# Substitutions in a nanobody modelled against archaeal ribosomal protein S8

Target, archaeal 30S ribosomal protein S8: MDILSDALNIIRVHKNAGKSECRVHSNKITGEVLKIMQREGYIGQFEQVTEGPSVYFVVKDIGPINDCGTIKPRAPLKAVDVSKAEEQYLPSKDFGVLIITTPKGIVTNKEIKDLKSGGRLVAFIY

Starting nanobody (VHH): QVQLQESGGGLVQPGGSLRLSCAASGSNIRYDRMGWYRQAPGKQREQVATIYGSGRTKYADSVKGRFTISRDNAKNTVYLQMNSLKPEDTAVYYCNAIAFRPGQDDTESWGQGTQVTVSS

Predicted structure:
Amino acid sequence: MDILSDALNIIRVHKNAGKSECRVHSNKITGEVLKIMQREGYIGQFEQVTEGPSVYFVVKDIGPINDCGTIKPRAPLKAVDVSKAEEQYLPSKDFGVLIITTPKGIVTNKEIKDLKSGGRLVAFIY
Amino acid sequence: QVQLQESGGGLVQPGGSLRLSCAASGSNIRYDRMGWYRQAPGKQREQVATIYGSGRTKYADSVKGRFTISRDNAKNTVYLQMNSLKPEDTAVYYCNAIAFRPGQDDTESWGQGTQVTVSS
């Protein structure tokens, strides 16, 4: 299981248990996903913490998340197919976010519409 | 860098309504985190309403059911509809934007504020 998948599962489980804080292993893509989640108000602040050889993110104030997870495989997403992916992975096209990698960086389903670029689906949060 | 200008403030009787506008220029705000904050004299600035890039909204408990935040991307403008106004809503209201762009640092912008006064 990869670090991002573990991190989103930990967040989901902690939210379902009524806990407001959790720790997840750090890597580059997990940090980028957490930043989007923070920007969209699904989590509060998160901090990188080093404990010996291990690096973690401490995620605070887990917000109103109904579900989240990785999308596997990281399927190619053509620009014309963004609305179809929204219907497939989100409860409705205007509820929640998809996380997508592109050559210009990691973006949401709303932002990718302006880039007119394809990418790869990574995760959903709603 | 986005520049924000509030308008629509004024004096209103209790129970009345106002609609605040926050016009953005210099950059589009389509996917930015936008919000309204207020500050009464001698008090700390407090969050009133937020609209996220996804369209999701969040309100302070004191204004839930009375205030509505919205965004008009065609006009590059955010609104705060304030109904059933109370004297305790009296404050300077500020518009806030937090812009996220791929590969760039987040930026935060504030407007100059607009006065709302609710009194008999």

The site spans two helical stretches of the target. In the starting design, binder CDR1 meets the one bearing K110, E111 and D114. Along the other, CDR3 meets target K35 and R39, while CDR2 covers target E40 and the adjoining loop at G41.

Nothing here is measured in the laboratory: structures are predicted, and each effect is judged from a computed score. Numbering is sequential along each chain and follows no antibody scheme. Residues belong to the binder unless marked as the target's.

## 1. Y31→D

Y31→D in CDR1 gives a far poorer predicted binder. The tyrosine lies against target K110, E111 and D114, hydrogen-bonding to D114 and the K110 backbone. With aspartate, the nanobody cannot be placed reliably. A short acidic side chain probably both loses the ring's packing and repels the nearby carboxylates. The starting sequence remains the working design.

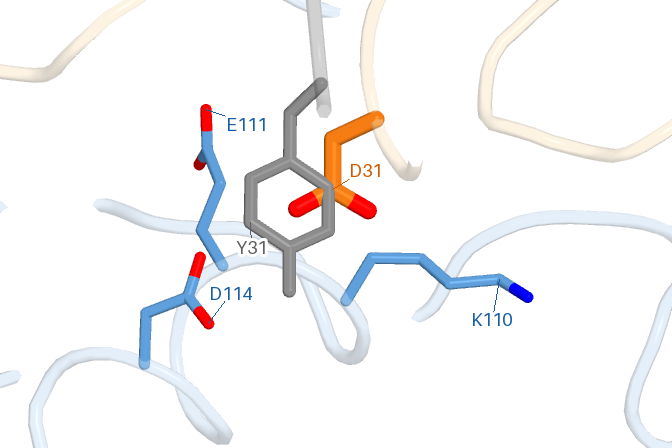
Y31→D beside target K110, E111 and D114, with the old side chain gray, the new one orange and target residues blue. Dashes in these pictures mark polar contacts in a single prediction; some don't hold up in repeat predictions, and the text doesn't count them.

## 2. D106→M

D106→M in CDR3 is predicted to be beneficial. Aspartate forms a salt bridge with target K35, whereas methionine rests against target K35 and Q38. Elsewhere, R33 gains a hydrogen bond to the target Q38 backbone, and both R33 and the Y31 backbone engage target R39, against which F100 stops packing. The broader contact appears to outweigh the lost charge pair. This variant becomes the working design.

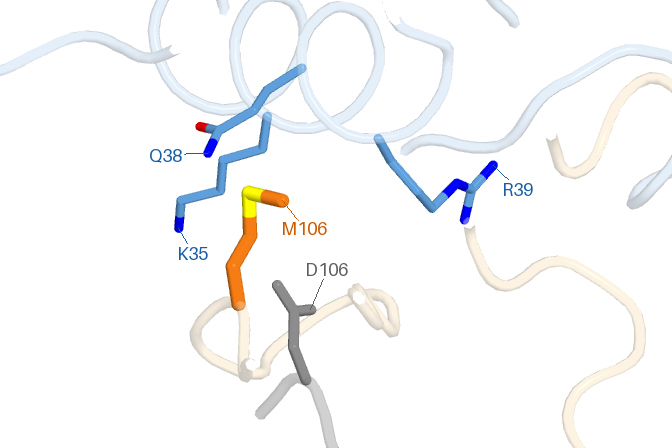
D106→M with target K35, Q38 and R39.

## 3. F100→Y and M106→N

With F100→Y and M106→N, both in CDR3, the nanobody is predicted to bind far more tightly. Like phenylalanine, Y100 lies against target K35 and I36, but its hydroxyl adds hydrogen bonds to target E32 and the target I106 backbone. N106 keeps methionine's contact with target K35 while hydrogen-bonding to that residue's backbone and to target Q38. The G103 and Q104 backbones also gain bonds to target E32 and K35, respectively.

This polar network plausibly fastens CDR3 to the helix, although the trial cannot apportion the credit. Both substitutions enter the working design.

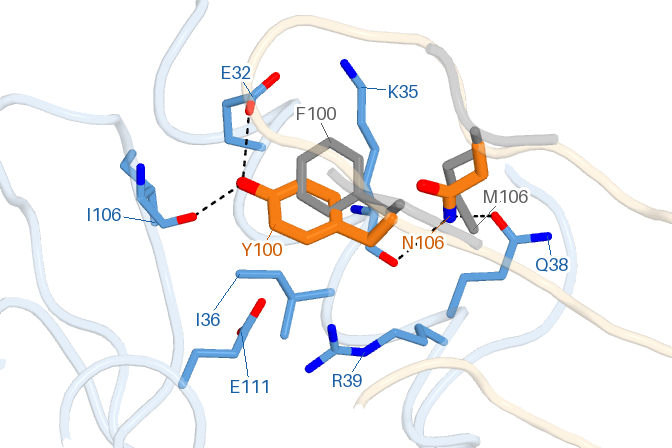
F100→Y and M106→N with target residues including E32, K35, Q38 and I106.

## 4. Y31→N and Y100→W

The pair Y31→N and Y100→W is far inferior by the score. N31 still bonds to target D114 but loses the contacts with target K110 and R39. W100 packs into the same patch as tyrosine without its hydrogen bonds to target E32 and I106. Either loss could matter, and a new salt bridge from D105 to target K35 does not rescue the variant. Neither substitution is kept.

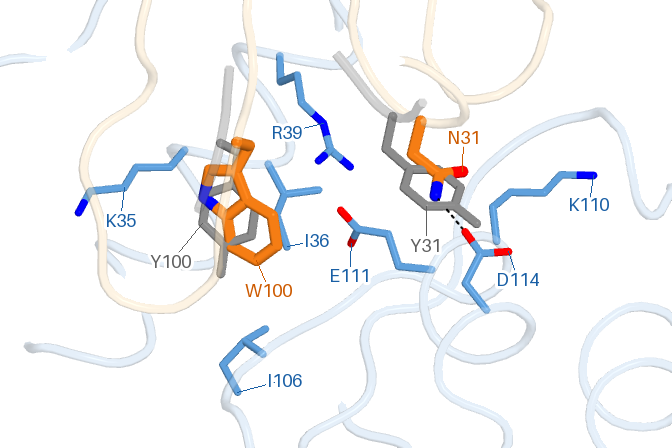
Y31→N and Y100→W with target residues including K35, I106, K110 and D114.

## 5. R33→K and N106→Y

Combining R33→K in CDR1 with N106→Y is predicted to be strongly deleterious. Arginine bonds to the target Q38 backbone and leans on target R39, while the shorter lysine only grazes them. Y106 touches target Q38 but makes none of asparagine's hydrogen bonds, and Y100 loses its bond to target I106. Reach and polar geometry may both contribute. The working design is unchanged.

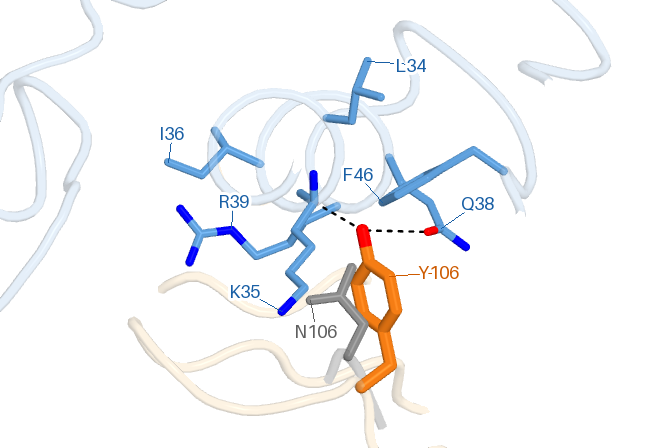
N106→Y with target residues including K35, Q38 and R39.

## 6. R33→L and Y52→F

A much poorer predicted binder results from R33→L together with Y52→F in CDR2. Leucine preserves packing against target R39, but its side chain cannot bond to the target Q38 backbone. F52 covers target E40 and G41 as tyrosine does, although neighbouring G53 loses its backbone bond to target E40. The missing hydrogen bonds are a likely cause, and the pair is dropped.

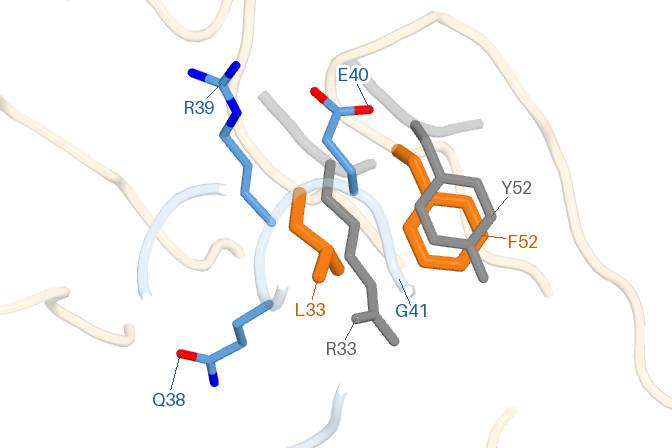
R33→L and Y52→F with target Q38, R39, E40 and G41.

## 7. Y31→F

With Y31→F alone, binding is predicted to be far weaker. Removing the hydroxyl removes the bond to target D114, and the ring no longer holds any stable contact. The nanobody shifts: CDR2 gains some packing, but R33 releases target Q38 and R39. The hydroxyl thus seems to help position the whole of CDR1. Tyrosine stays.

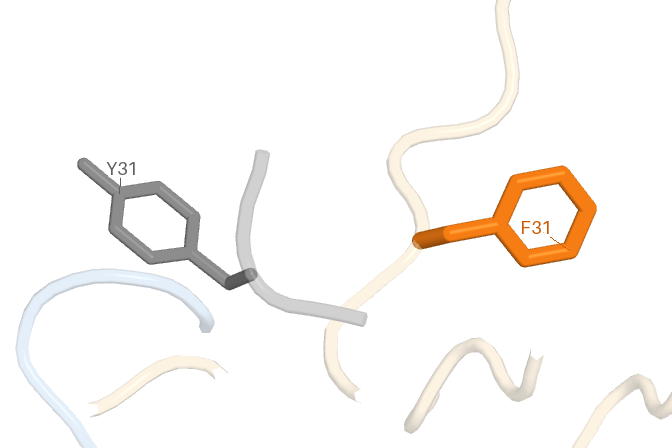
Y31→F with the old binder superposed on the new pose and no target residue near enough to draw.

## 8. Y31→F and Q104→G

Pairing Y31→F with Q104→G in CDR3 is far inferior to the working design by the score. Neither new residue keeps a lasting hold on the target, and the backbone bond from position 104 to target K35 disappears. The pose shifts with the same surrounding changes as in trial 7, suggesting that Y31→F suffices to explain the decline. Both are discarded.

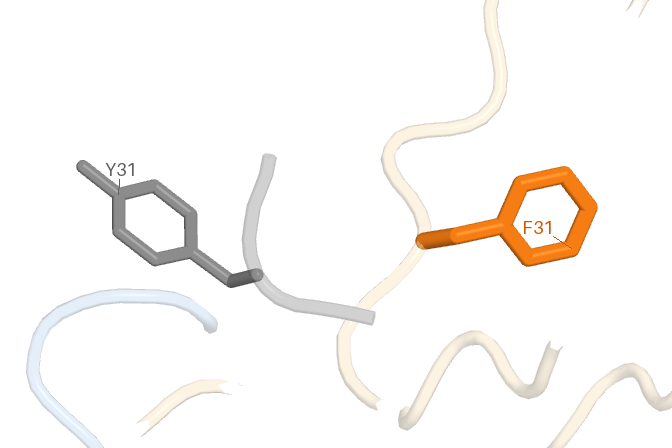
Y31→F in the double variant, with the old binder overlaid on the new pose and no target residue within drawing range.

## 9. P102→A

P102→A in CDR3 is predicted to be highly deleterious. Proline sits against G105 in a target loop, whereas alanine only brushes that region. The proline ring may supply both a close fit to the exposed glycine and a restraint on the shape of CDR3. P102 is retained.

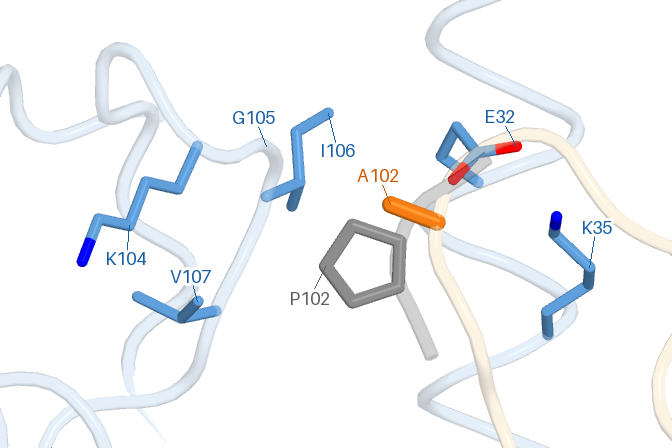
P102→A with target residues including E32, K35, K104 and G105.

## 10. R56→L

The CDR2 substitution R56→L makes a far poorer predicted binder. Arginine's hydrogen bond to the target E40 backbone gives way to packing against target G41, Y42, P64 and F95. The nanobody moves, breaking the salt bridge from R30 to target D114 and Y31's contacts with target R39 and E111. The local gain in packing apparently comes at CDR1's expense, and R56 stays.

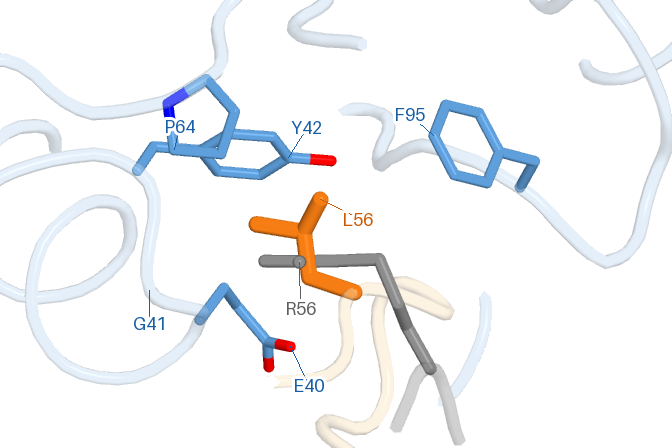
R56→L with target E40, G41, Y42, P64 and F95.

## 11. I98→S

I98→S in CDR3 is inferior by the score. Both residues make only marginal contact with target R39, so the contacts do not explain the result. The working design keeps isoleucine.

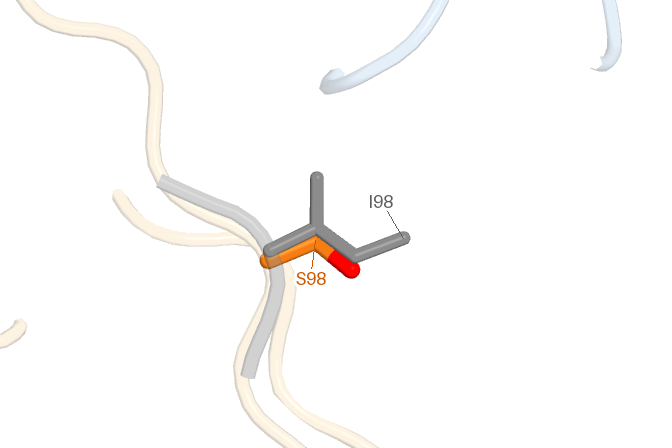
I98→S, with no target residue close enough to show.

## 12. Y100→F

The reversion Y100→F is predicted to bind much more weakly. Phenylalanine still lies against target K35 and R39 but loses contact with target I36 and the hydrogen bonds to target E32 and I106. Because N106 is unchanged, this trial isolates the hydroxyl and supports a role for it in the gain of trial 3. Y100 is kept.

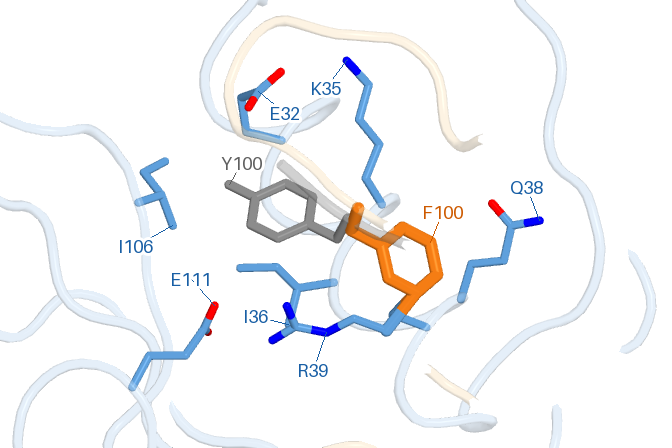
Y100→F with target residues including E32, K35, I36, R39 and I106.

## 13. Y31→L and Y52→H

Together, Y31→L and Y52→H are predicted to be severely deleterious. No reliable placement emerges, so new contacts cannot be read. Leucine cannot reproduce tyrosine's bond to target D114, which fits the other results at position 31, but histidine's share is unknown. Neither is carried forward.

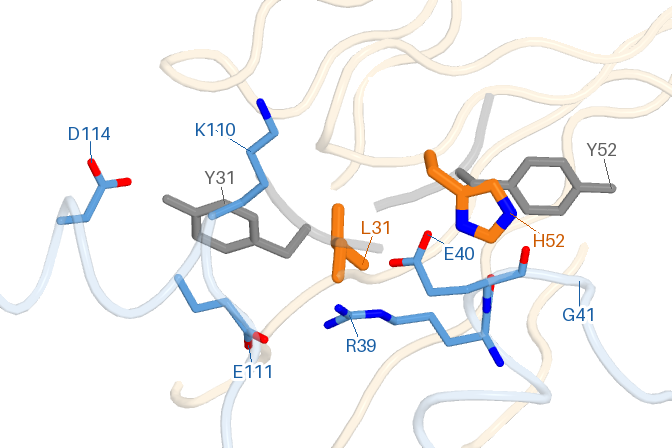
Y31→L and Y52→H overlaid on the earlier design's pose, with target residues including E40, G41, K110 and D114.

## 14. R56→S and I98→D

The variant carrying R56→S and I98→D is a much poorer predicted binder. Serine, probably too short to reach the target E40 backbone, makes no persistent contact. D98 stays at the fringe of the interface, as isoleucine does, while N106 loses its bond to the target K35 backbone. The two effects cannot be separated, and the working design stands.

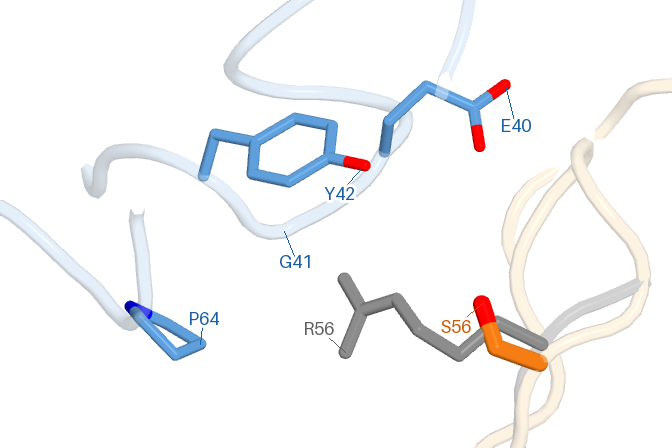
R56→S with target E40, G41, Y42 and P64.

## 15. Y52→F and N106→D

Y52→F with N106→D is far inferior by the score. F52 preserves the packing against target E40 and G41, but D106 loses asparagine's hydrogen bonds and scarcely reaches target Q38. Contacts from Y31 and R33 to target R39, and from Y100 to target E32, also lapse. Aspartate's side chain cannot donate a hydrogen bond to a backbone carbonyl, a plausible cause, though Y52→F may contribute. Both are set aside.

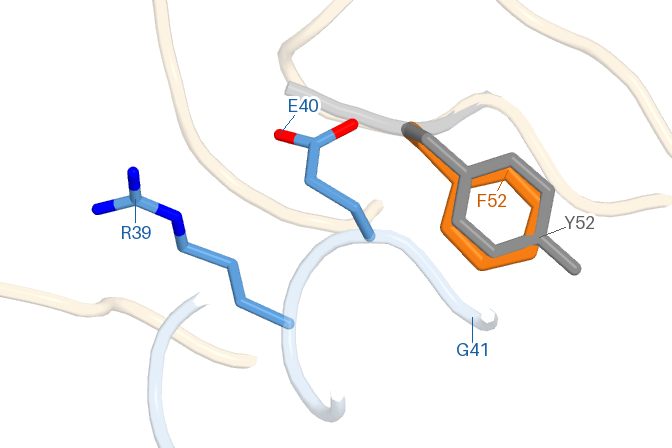
Y52→F with target R39, E40 and G41.

## 16. S54→T and D105→E

S54→T in CDR2 with D105→E in CDR3 is predicted to be about neutral. Threonine retains a hydroxyl and repeats serine's backbone and side-chain bonds to target E40. Either acid at position 105 only skims target K35. The working design is not replaced.

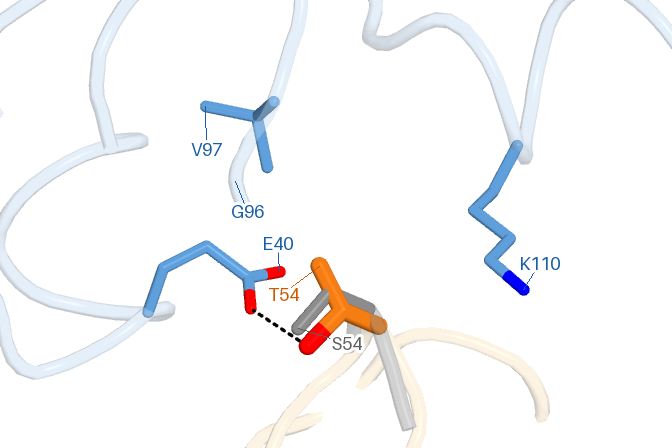
S54→T with target E40, G96, V97 and K110.

## The final design and the target's preferences

The best design is that of trial 3. It differs from the start by F100→Y and D106→N and is a far better predicted binder, with a confidently modelled interface.

Final sequence: QVQLQESGGGLVQPGGSLRLSCAASGSNIRYDRMGWYRQAPGKQREQVATIYGSGRTKYADSVKGRFTISRDNAKNTVYLQMNSLKPEDTAVYYCNAIAYRPGQDNTESWGQGTQVTVSS

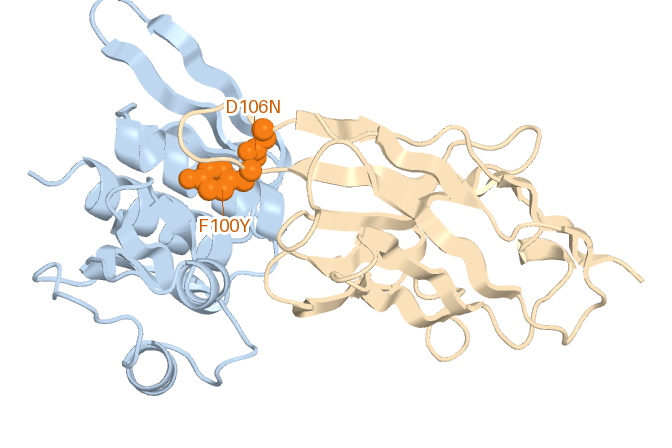
The final complex, with the target pale blue, the binder pale orange and side chains that differ from the start as orange spheres.

The predictions favor side chains that combine packing with well-placed hydrogen bonds, often to the target's backbone. Single substitutions support tyrosine at 31, reaching target D114, and at 100, bridging target E32 and I106. They also support arginine at 56 for the target E40 backbone, proline at 102 against target G105 and, less strongly, isoleucine at 98.

Evidence from paired substitutions is less direct. It points to a neutral amide at 106 for target K35 and Q38, arginine at 33, and a small hydroxyl-bearing residue at 54 for target E40. Tyrosine is the cautious choice at 52, which is never changed alone.

The predictions disfavor stripping the hydroxyl from Y31 or Y100, shortening R33 or R56, and trading these hydrogen bonds for hydrophobic bulk. A salt bridge to target K35 appears to be no substitute for the hydrogen-bond network around it.